Minibinder variants against the bacterial ECF RNA polymerase sigma-E factor

The target is the bacterial ECF RNA polymerase sigma-E factor: MAEQLTDQALVERVQQGDKKAFNLLVSRYQNKVAGLLTRYVSRNDIPDVVQESFIKAYRSIESFRGESAFYTWLYRIAVNTAKNYLTAQGRRPPNEDILAEDAENYDVGTHLRDVDTPENEMLSSELERIVFDTIHNLPEDLKTAITLRELEGLSYEDIAEIMDCPVGTVRSRIFRAREMIENKIQPLM

The starting design is a minibinder of 67 residues: SIEKFLASLLQRVLRKQIAQALDEMEANGQLTEENVERWLGRKRAVAAKFKDYPEIYQALMDVINAV

In silico complex, binder last:
């Protein structure tokens, strides 16, 4: 019975010099890292920041001791890389109002036209847009917490490690983020 | 999943709306079975707009039916 390679097995192979094992980790996580980073950097910068994140992860993987899940450790590197990237660019205001309309993770395309009425299609499409826009415009710490929790499915403990804060802080950030989103959708109900 | 996230959000909003509506009806002396069912009828119409999202629809109906 052949099992798929775990992150831990791939990490151990990389630590023994097997570069091909690292390419498998990149393939496994690059789209997830890119999705996470859309909350921090512009679409044009995502490929560079993703690449830098994996380069840093590769350079640091010999020090990874498995005290956390590999994805928790990787996501921490990615968030820190994004923050440093913004600082190094001399911080100009992000063009977030244009990028908010590029919420490609909500595929509004193919099935909405098969819905019975335009009002139903319009409501659910508008709901998704409002939720995405609200998440995009949240304060950074609230956005990170809610994204990791609700879109990436991480535990509160994993989020606390990624964000370098107490679990209680994660809980309060998620609560605040949910409250802000709920306030925006209440009028549609 | 995104549908599950949306279902959870909408349930919380609906529970708050129900609690507020019942409190307002009680404060105004209008907490009757007829007024509650009329109010819930409007929420069933909202839930019906999510019929193509079964997890959302069921989540909203579960809240409505628990009243």
């Amino acid at each position: 019975m052949a099992e798929q390679l775990t992150d831990q097995a791939l990490v151990e192979r990389v630590q023994q010099g097997d570069k091909k094992a690292f390419n498998l980790l990149v393939s496994r996580y690059q789209n997830k890292v890119a999705g996470l980073l859309t909350r921090y950097v512009s679409r044009n910068d995502i490929p560079d920041v993703v690449q830098e994140s994996f380069i840093k992860a590769y350079r640091s993987i010999e020090s990874f001791r498995g005290e956390s899940a590999f994805y928790t450790w990787l996501y921490r590197i990615a968030v820190n890389t994004a923050k440093n990237y913004l600082t190094a660019q001399g911080r100009r205001p992000p063009n977030e109002d244009i990028l908010a309309e590029d919420a490609e993770n909500y595929d509004v395309g193919t099935h909405l036209r098969d819905v019975d009425t335009p009002e139903n299609e319009m409501l659910s499409s508008e709901l998704e847009r409002i939720v995405f826009d609200t998440i995009h415009n949240l304060p950074e710490d609230l956005k990170t917490a809610i994204t990791l929790r609700e879109l990436e499915g991480l535990s509160y403990e994993d989020i606390a490690e990624i964000m370098d804060c107490p679990v209680g802080t994660v809980r309060s950030r998620i609560f605040r983020a949910r409250e802000m989103i709920e306030n925006k959708i209440q009028p549609l109900m | 999943s995104i549908e599950k996230f949306l279902a959870s959000l909408l349930q919380r909003v609906l529970r708050k709306q129900i609690a507020q509506a019942l409190d307002e009806m009680e404060a105004n002396g209008q907490l009757t079975e007829e007024n509650v069912e009329r109010w819930l009828g409007r929420k069933r119409a909202v839930a019906a707009k999510f019929k193509d999202y079964p997890e959302i629809y069921q989540a909203l109906m579960d809240v409505i039916n628990a009243v």

All structures and binding effects described here are computed predictions, not measurements.

The binder's Phe5, in its first helix, rests against the target's Ile146 and Glu150. Briefly, what does leucine in place of Phe5 do to binding? It is predicted to impair it, so the starting design remains the parent, the best design so far. Leu5 touches the target's Glu150 and Leu151 but not Ile146, and the binder's Leu9 loses contact with the target's Glu182. The aromatic ring probably fills this space more completely.

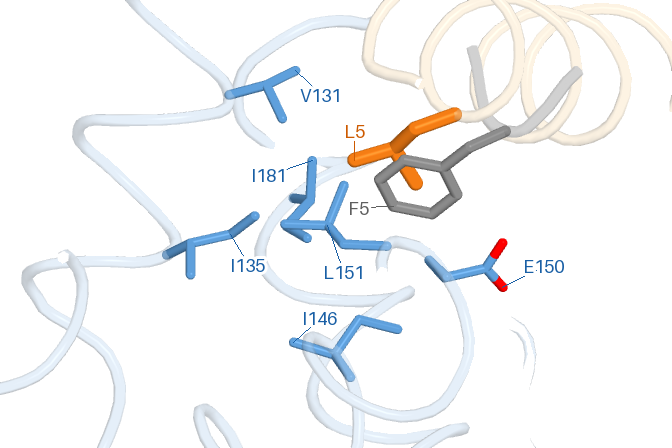
Leucine (orange) in place of the binder's Phe5 (gray), with target residues in blue, including Ile146, Glu150 and Leu151. Only one of the repeated predictions is pictured each time, with dashes for its possible hydrogen bonds; a bond that most other predictions lack is treated as absent in the text.

Leu10 of the binder lies against the target's Leu127, Ile185 and Met189. Would you expect lysine in place of Leu10 to loosen the binder's hold? Yes, the predicted hold loosens greatly, and leucine stays. The mutant cannot be placed reliably on the target, so its contacts are unknown. A likely cause is the cost of burying a charge among hydrophobic side chains.

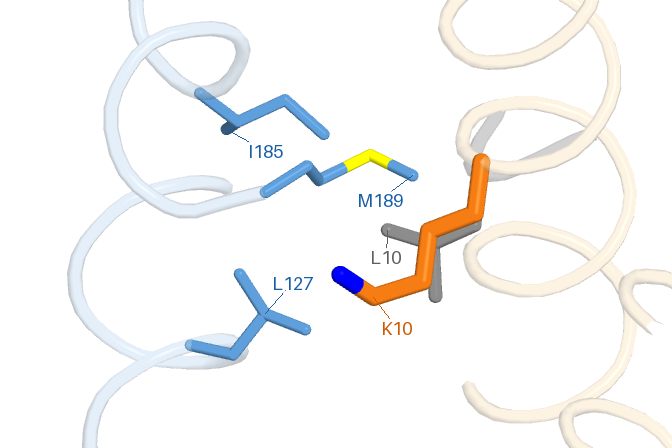
Lysine in place of the binder's Leu10, with the target's Leu127, Ile185 and Met189.

Further along the first helix, Arg12 sits near another positive charge, the target's Arg178. Can you tell me whether lysine in place of Arg12 damages the interface? No, predicted binding holds about level, and the parent is kept. Lys12 forms a salt bridge with the target's Glu182, and the binder's Ser8 gains a hydrogen bond to Arg178. Keeping a long, positive side chain near Arg178 may offset these additions.

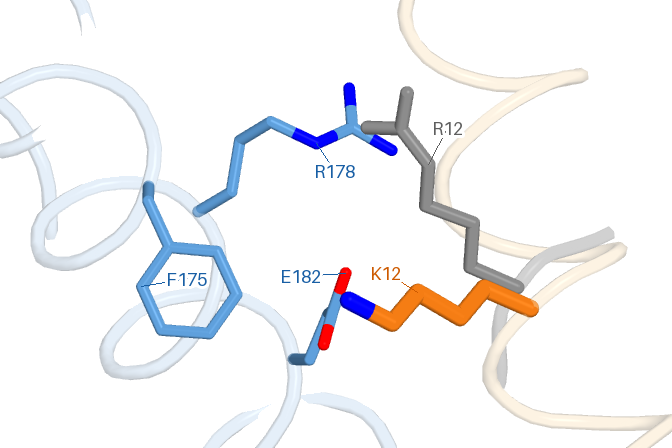
Lysine in place of the binder's Arg12, with the target's Phe175, Arg178 and Glu182.

Tyr53, in a binder loop, touches the target's Ser124. So if I introduce lysine in place of Tyr53, does binding go down? No, it is predicted to go up, and this mutant becomes the parent. Lys53 still meets Ser124 and adds a salt bridge to the target's Glu128. The binder's Leu6, Phe50 and Asp52 also gain contacts with the target's Glu128, Ser124 and Met122, respectively. Both the charge pairing and the closer fit may contribute.

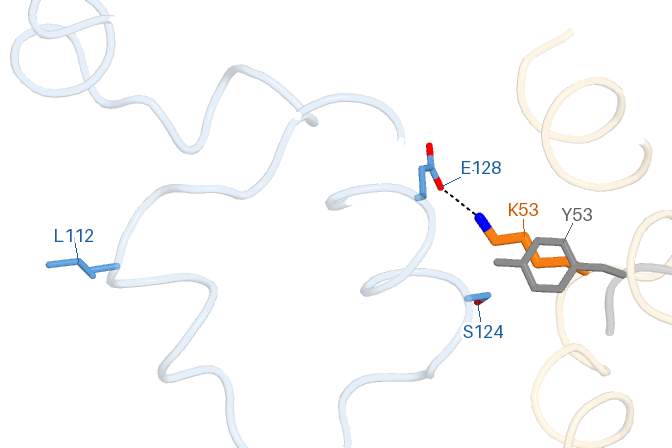
Lysine in place of the binder's Tyr53, with the target's Leu112, Ser124 and Glu128.

In the binder's second helix, Phe50 lies across the target's Leu123, Ser124 and Leu127. Does tyrosine in place of Phe50 bring about stronger binding than the parent's? No, computed binding roughly matches it, and phenylalanine is retained. Tyr50 keeps only the Leu127 contact, while the binder's Lys49 and Asp52 lose contacts nearby. An aromatic ring against Leu127 may be enough here.

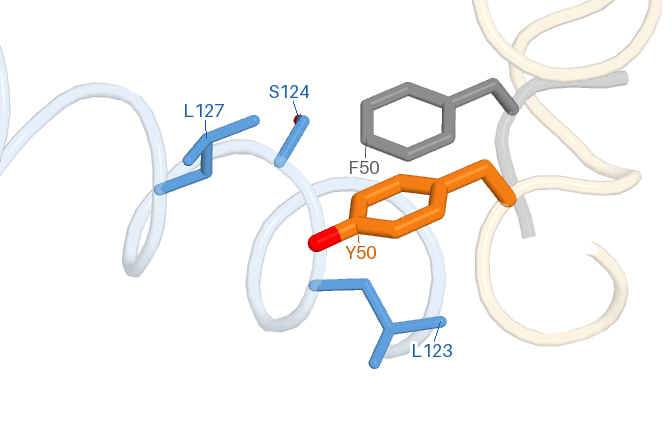
Tyrosine in place of the binder's Phe50, with the target's Leu123, Ser124 and Leu127.

Ile56, in the binder's third helix, makes no consistent contact with the target. In short, how does glutamine in place of Ile56 affect binding? It improves predicted binding, and the substitution is carried forward. Gln56 only grazes the target's Ser124, and the binder's Leu10 loses its contact with the target's Ile185. These contacts do not explain the gain.

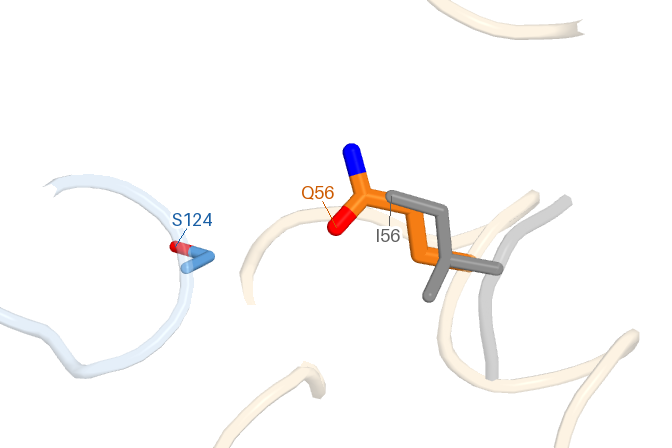
Glutamine in place of the binder's Ile56, with the target's Ser124.

In this parent, the binder's Lys53 touches the target's Ser124 but shows no steady salt bridge. Would you expect histidine in place of Lys53 to loosen the hold? Yes, the modelled hold loosens, so lysine stays. His53 touches Ser124 and hydrogen-bonds to it, while the binder's Asp52 loses its own hydrogen bond to that serine. Since tyrosine also does less well, a flexible, positive side chain may suit this spot near the target's Glu128 better than a ring.

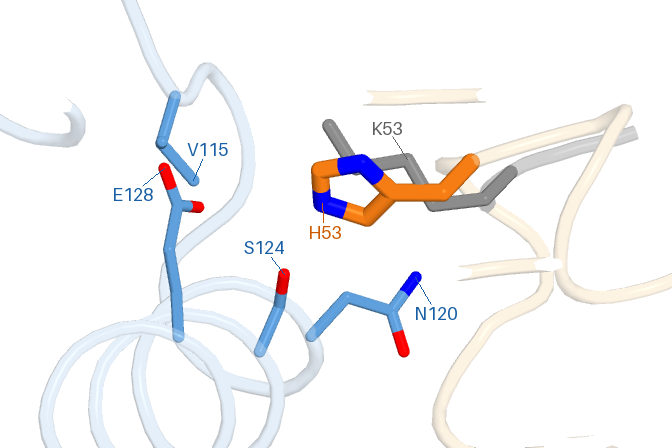
Histidine in place of the binder's Lys53, with the target's Val115, Asn120, Ser124 and Glu128.

Arg38, in the binder's second helix, has no lasting contact with the target. Could you tell me whether lysine in place of Arg38 harms the interface? No, binding is expected to hold, and the parent is unchanged. Lys38 finds no target partner either, which fits a charge-preserving substitution away from the interface.

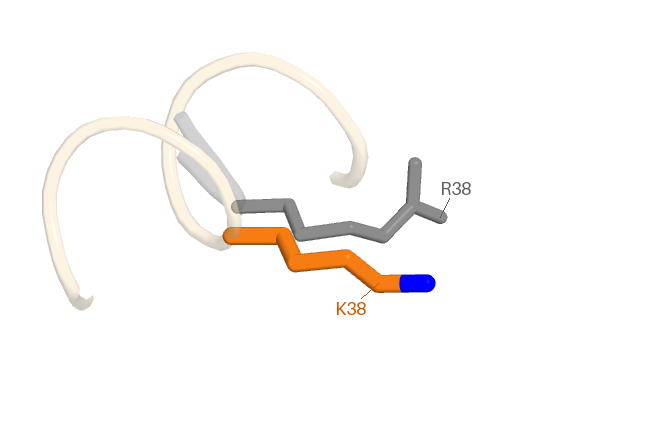
Lysine in place of the binder's Arg38, with no target residue near enough to be drawn.

Leu6, in the binder's first helix, leans on the target's Glu128 and Val131. If I put isoleucine in place of Leu6, does binding drop? No, it holds steady in the prediction, and leucine is kept. Ile6 touches Glu128 but not Val131, while the binder's Phe5 shifts from the target's Ile135 and Leu151 to Ile146 and Ile181. The surrounding packing seems able to adjust to another hydrophobic shape.

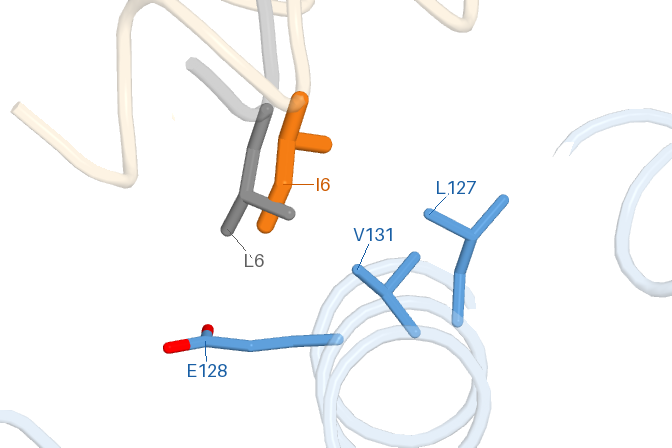
Isoleucine in place of the binder's Leu6, with the target's Leu127, Glu128 and Val131.

Does glutamate in place of Leu6, the same binder residue against the target's Glu128 and Val131, give stronger binding than the parent's? No, predicted binding weakens, and the substitution is dropped. Glu6 touches the target's Leu127 and Glu128, bringing two negative charges together. That repulsion, along with the loss of hydrophobic contact with Val131, probably accounts for the decline.

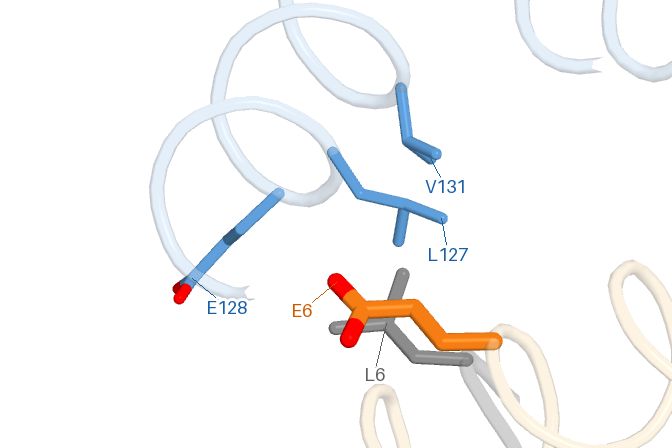
Glutamate in place of the binder's Leu6, with the target's Leu127, Glu128 and Val131.

The binder's Arg12 now lies against the target's like-charged Arg178 and forms a salt bridge with its Glu182. Briefly, what does serine in place of Arg12 do to binding? It is predicted to improve it, making this mutant the parent. Ser12 hydrogen-bonds to Glu182, the binder's Ser8 bonds to Arg178, and its Phe5 gains contact with the target's Ile146. A small, neutral residue plausibly relieves crowding and repulsion beside Arg178. The Ser8 bond is unlikely to be the whole reason, because it also appears with Lys12, which brings no gain.

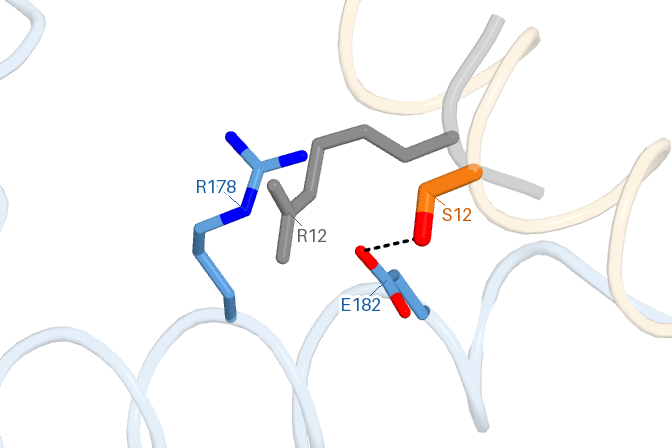
Serine in place of the binder's Arg12, with the target's Arg178 and Glu182.

In the new parent, the binder's Leu6 meets the target's Leu127, Glu128 and Val131. Would you expect methionine in place of Leu6 to loosen the hold? No, the computed hold is essentially unchanged, and leucine remains. Met6 reaches the same residues, as might be expected of a flexible hydrophobic side chain of similar size. Elsewhere, the binder's Lys53 pairs with Glu128 and its Leu10 loses touch with Leu127.

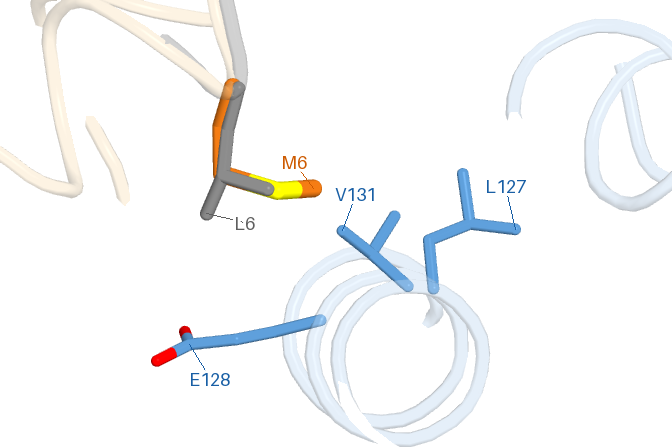
Methionine in place of the binder's Leu6, with the target's Leu127, Glu128 and Val131.

Gln30 sits in a binder loop with no regular partner on the target. Can you say whether glutamate in place of Gln30 damages the interface? No, binding is predicted to hold, and the parent stays as it is. Glu30 also makes no stable contact, so the added charge is probably too distant to matter.

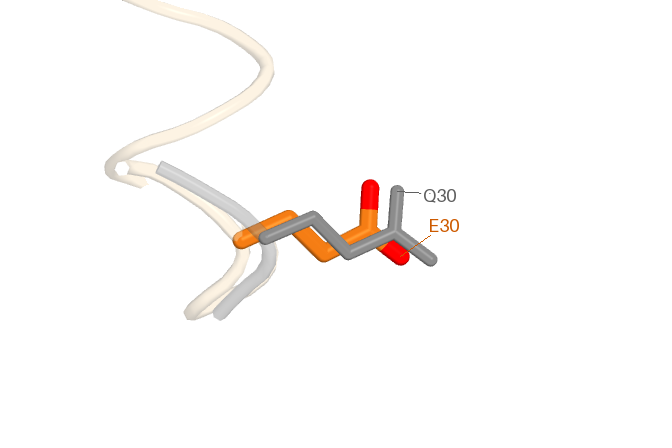
Glutamate in place of the binder's Gln30, with no target residue close enough to be shown.

The binder's Ser12 hydrogen-bonds to the target's Glu182. So if I introduce histidine in place of Ser12, does binding go down? Yes, predicted binding drops, and serine is retained. His12 keeps the hydrogen bond and adds packing against Glu182, so the contacts alone do not explain the loss. Taken with arginine and lysine, the result suggests that a small side chain suits this position.

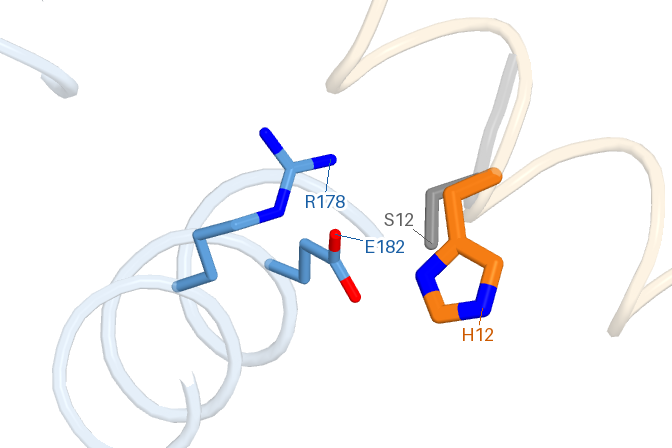
Histidine in place of the binder's Ser12, with the target's Arg178 and Glu182.

Does histidine in place of Leu6, where the binder meets the target's Leu127, Glu128 and Val131, bring about stronger binding? No, modelled binding is weaker than the parent's, and leucine stays. His6 touches the same residues, but the binder's Ile2 trades the target's Phe132 for Leu151, and its Phe5 loses the target's Ile135. A polar ring probably suits this largely hydrophobic patch less well than leucine, isoleucine or methionine.

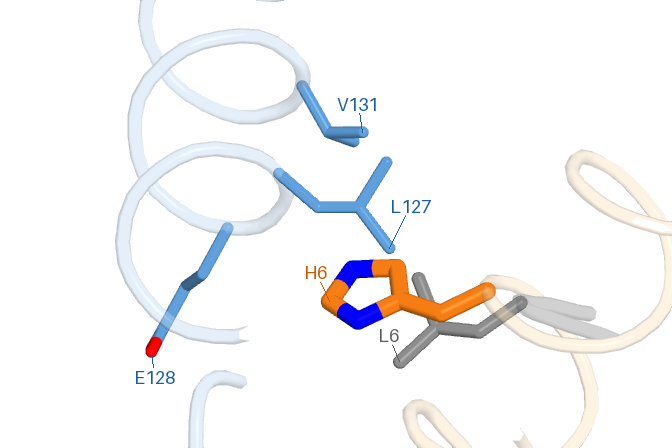
Histidine in place of the binder's Leu6, with the target's Leu127, Glu128 and Val131.

Leu9, in the binder's first helix, nestles among the target's Val131, Ile181 and Glu182. In brief, what does tryptophan in place of Leu9 mean for binding? It severely impairs predicted binding, and the parent is kept. No dependable bound arrangement emerges for this mutant. The bulky double ring probably cannot fit where leucine does, which would keep the helix from seating.

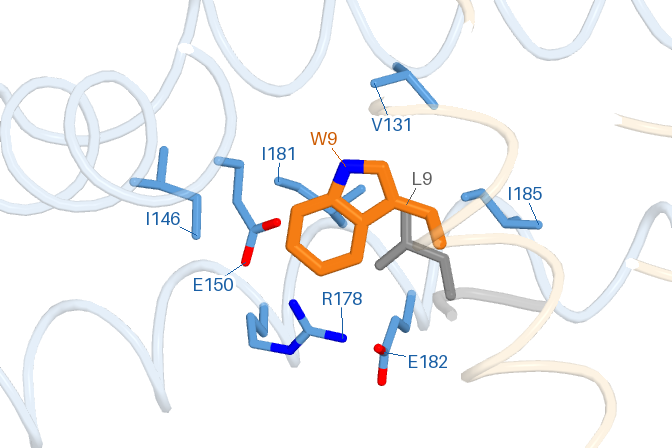
Tryptophan in place of the binder's Leu9, with target residues including Val131, Ile181, Glu182 and Ile185.

The binder's Leu10 now contacts the target's Leu127 and Met189. Would you expect valine in place of Leu10 to loosen the hold? No, the predicted hold is about the same, and the substitution is not carried forward. Val10 keeps both contacts, and the binder's Lys53 gains a salt bridge with the target's Glu128. Set beside the lysine mutant at position 10, this suggests that hydrophobic character matters more here than exact size.

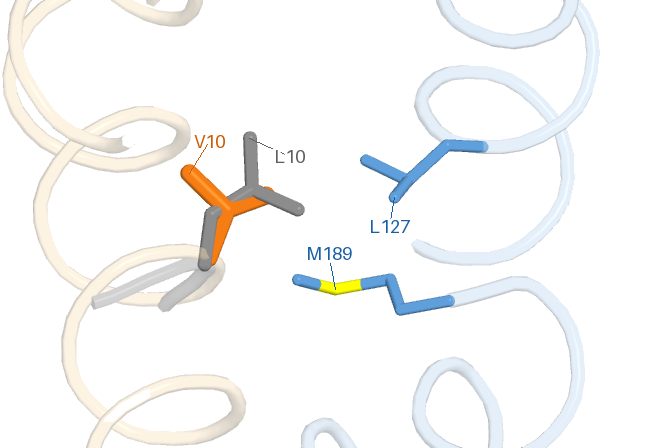
Valine in place of the binder's Leu10, with the target's Leu127 and Met189.

Val13, in the binder's first helix, fits against the target's Glu182, Ile185, Gln186 and Met189. Could you tell me whether leucine in place of Val13 damages the interface? Yes, binding is predicted to suffer, so valine stays. Leu13 loses Glu182 while keeping the other contacts. Compact valine may simply fit this stretch of the target better than the longer leucine.

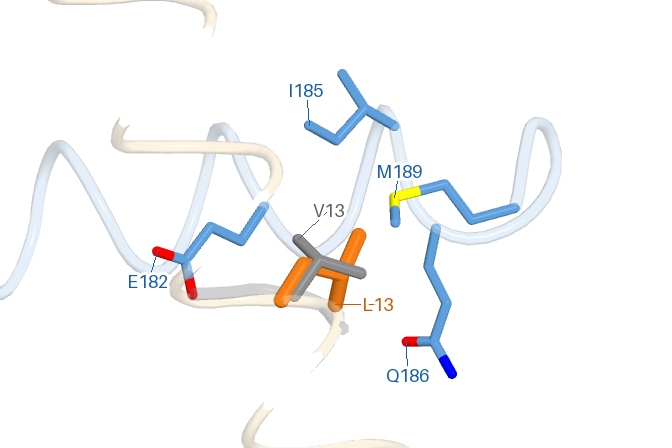
Leucine in place of the binder's Val13, with the target's Glu182, Ile185, Gln186 and Met189.

The best design overall carries serine in place of Arg12, lysine in place of Tyr53 and glutamine in place of Ile56. It is predicted to bind far better than the starting design, and its interface is modelled with confidence.

Its sequence is: SIEKFLASLLQSVLRKQIAQALDEMEANGQLTEENVERWLGRKRAVAAKFKDKPEQYQALMDVINAV

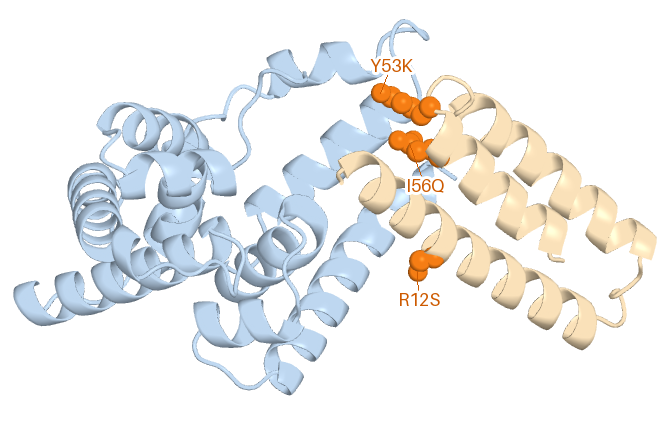
The whole final complex, with the target in pale blue, the binder in pale orange and the side chains that differ from the start as orange spheres.

What, then, does this target want from a binder? The predictions favor a first helix with a well-fitted hydrophobic face. That means phenylalanine at position 5 against the target's Ile135, Ile146 and Glu150, leucine at 9 against its Val131 and Ile181, and valine at 13 against its Glu182, Ile185, Gln186 and Met189. There is more freedom beside the target's Leu127, where binder position 6 accepts leucine, isoleucine or methionine, position 10 leucine or valine, and position 50, on the second helix, phenylalanine or tyrosine.

Around that face, the predictions favor a small, neutral hydrogen-bonding residue at binder position 12, next to the target's Arg178 and Glu182, and lysine at 53, near its Ser124 and Glu128. Glutamine at binder position 56 helps for reasons that are unclear, while the substitutions at 30 and 38 make little difference. The changes predicted to cost most are a charged lysine at 10 and a bulky tryptophan at 9. Also best avoided are glutamate or histidine at 6, leucine at 5 or 13, larger side chains at 12, and tyrosine or histidine at 53.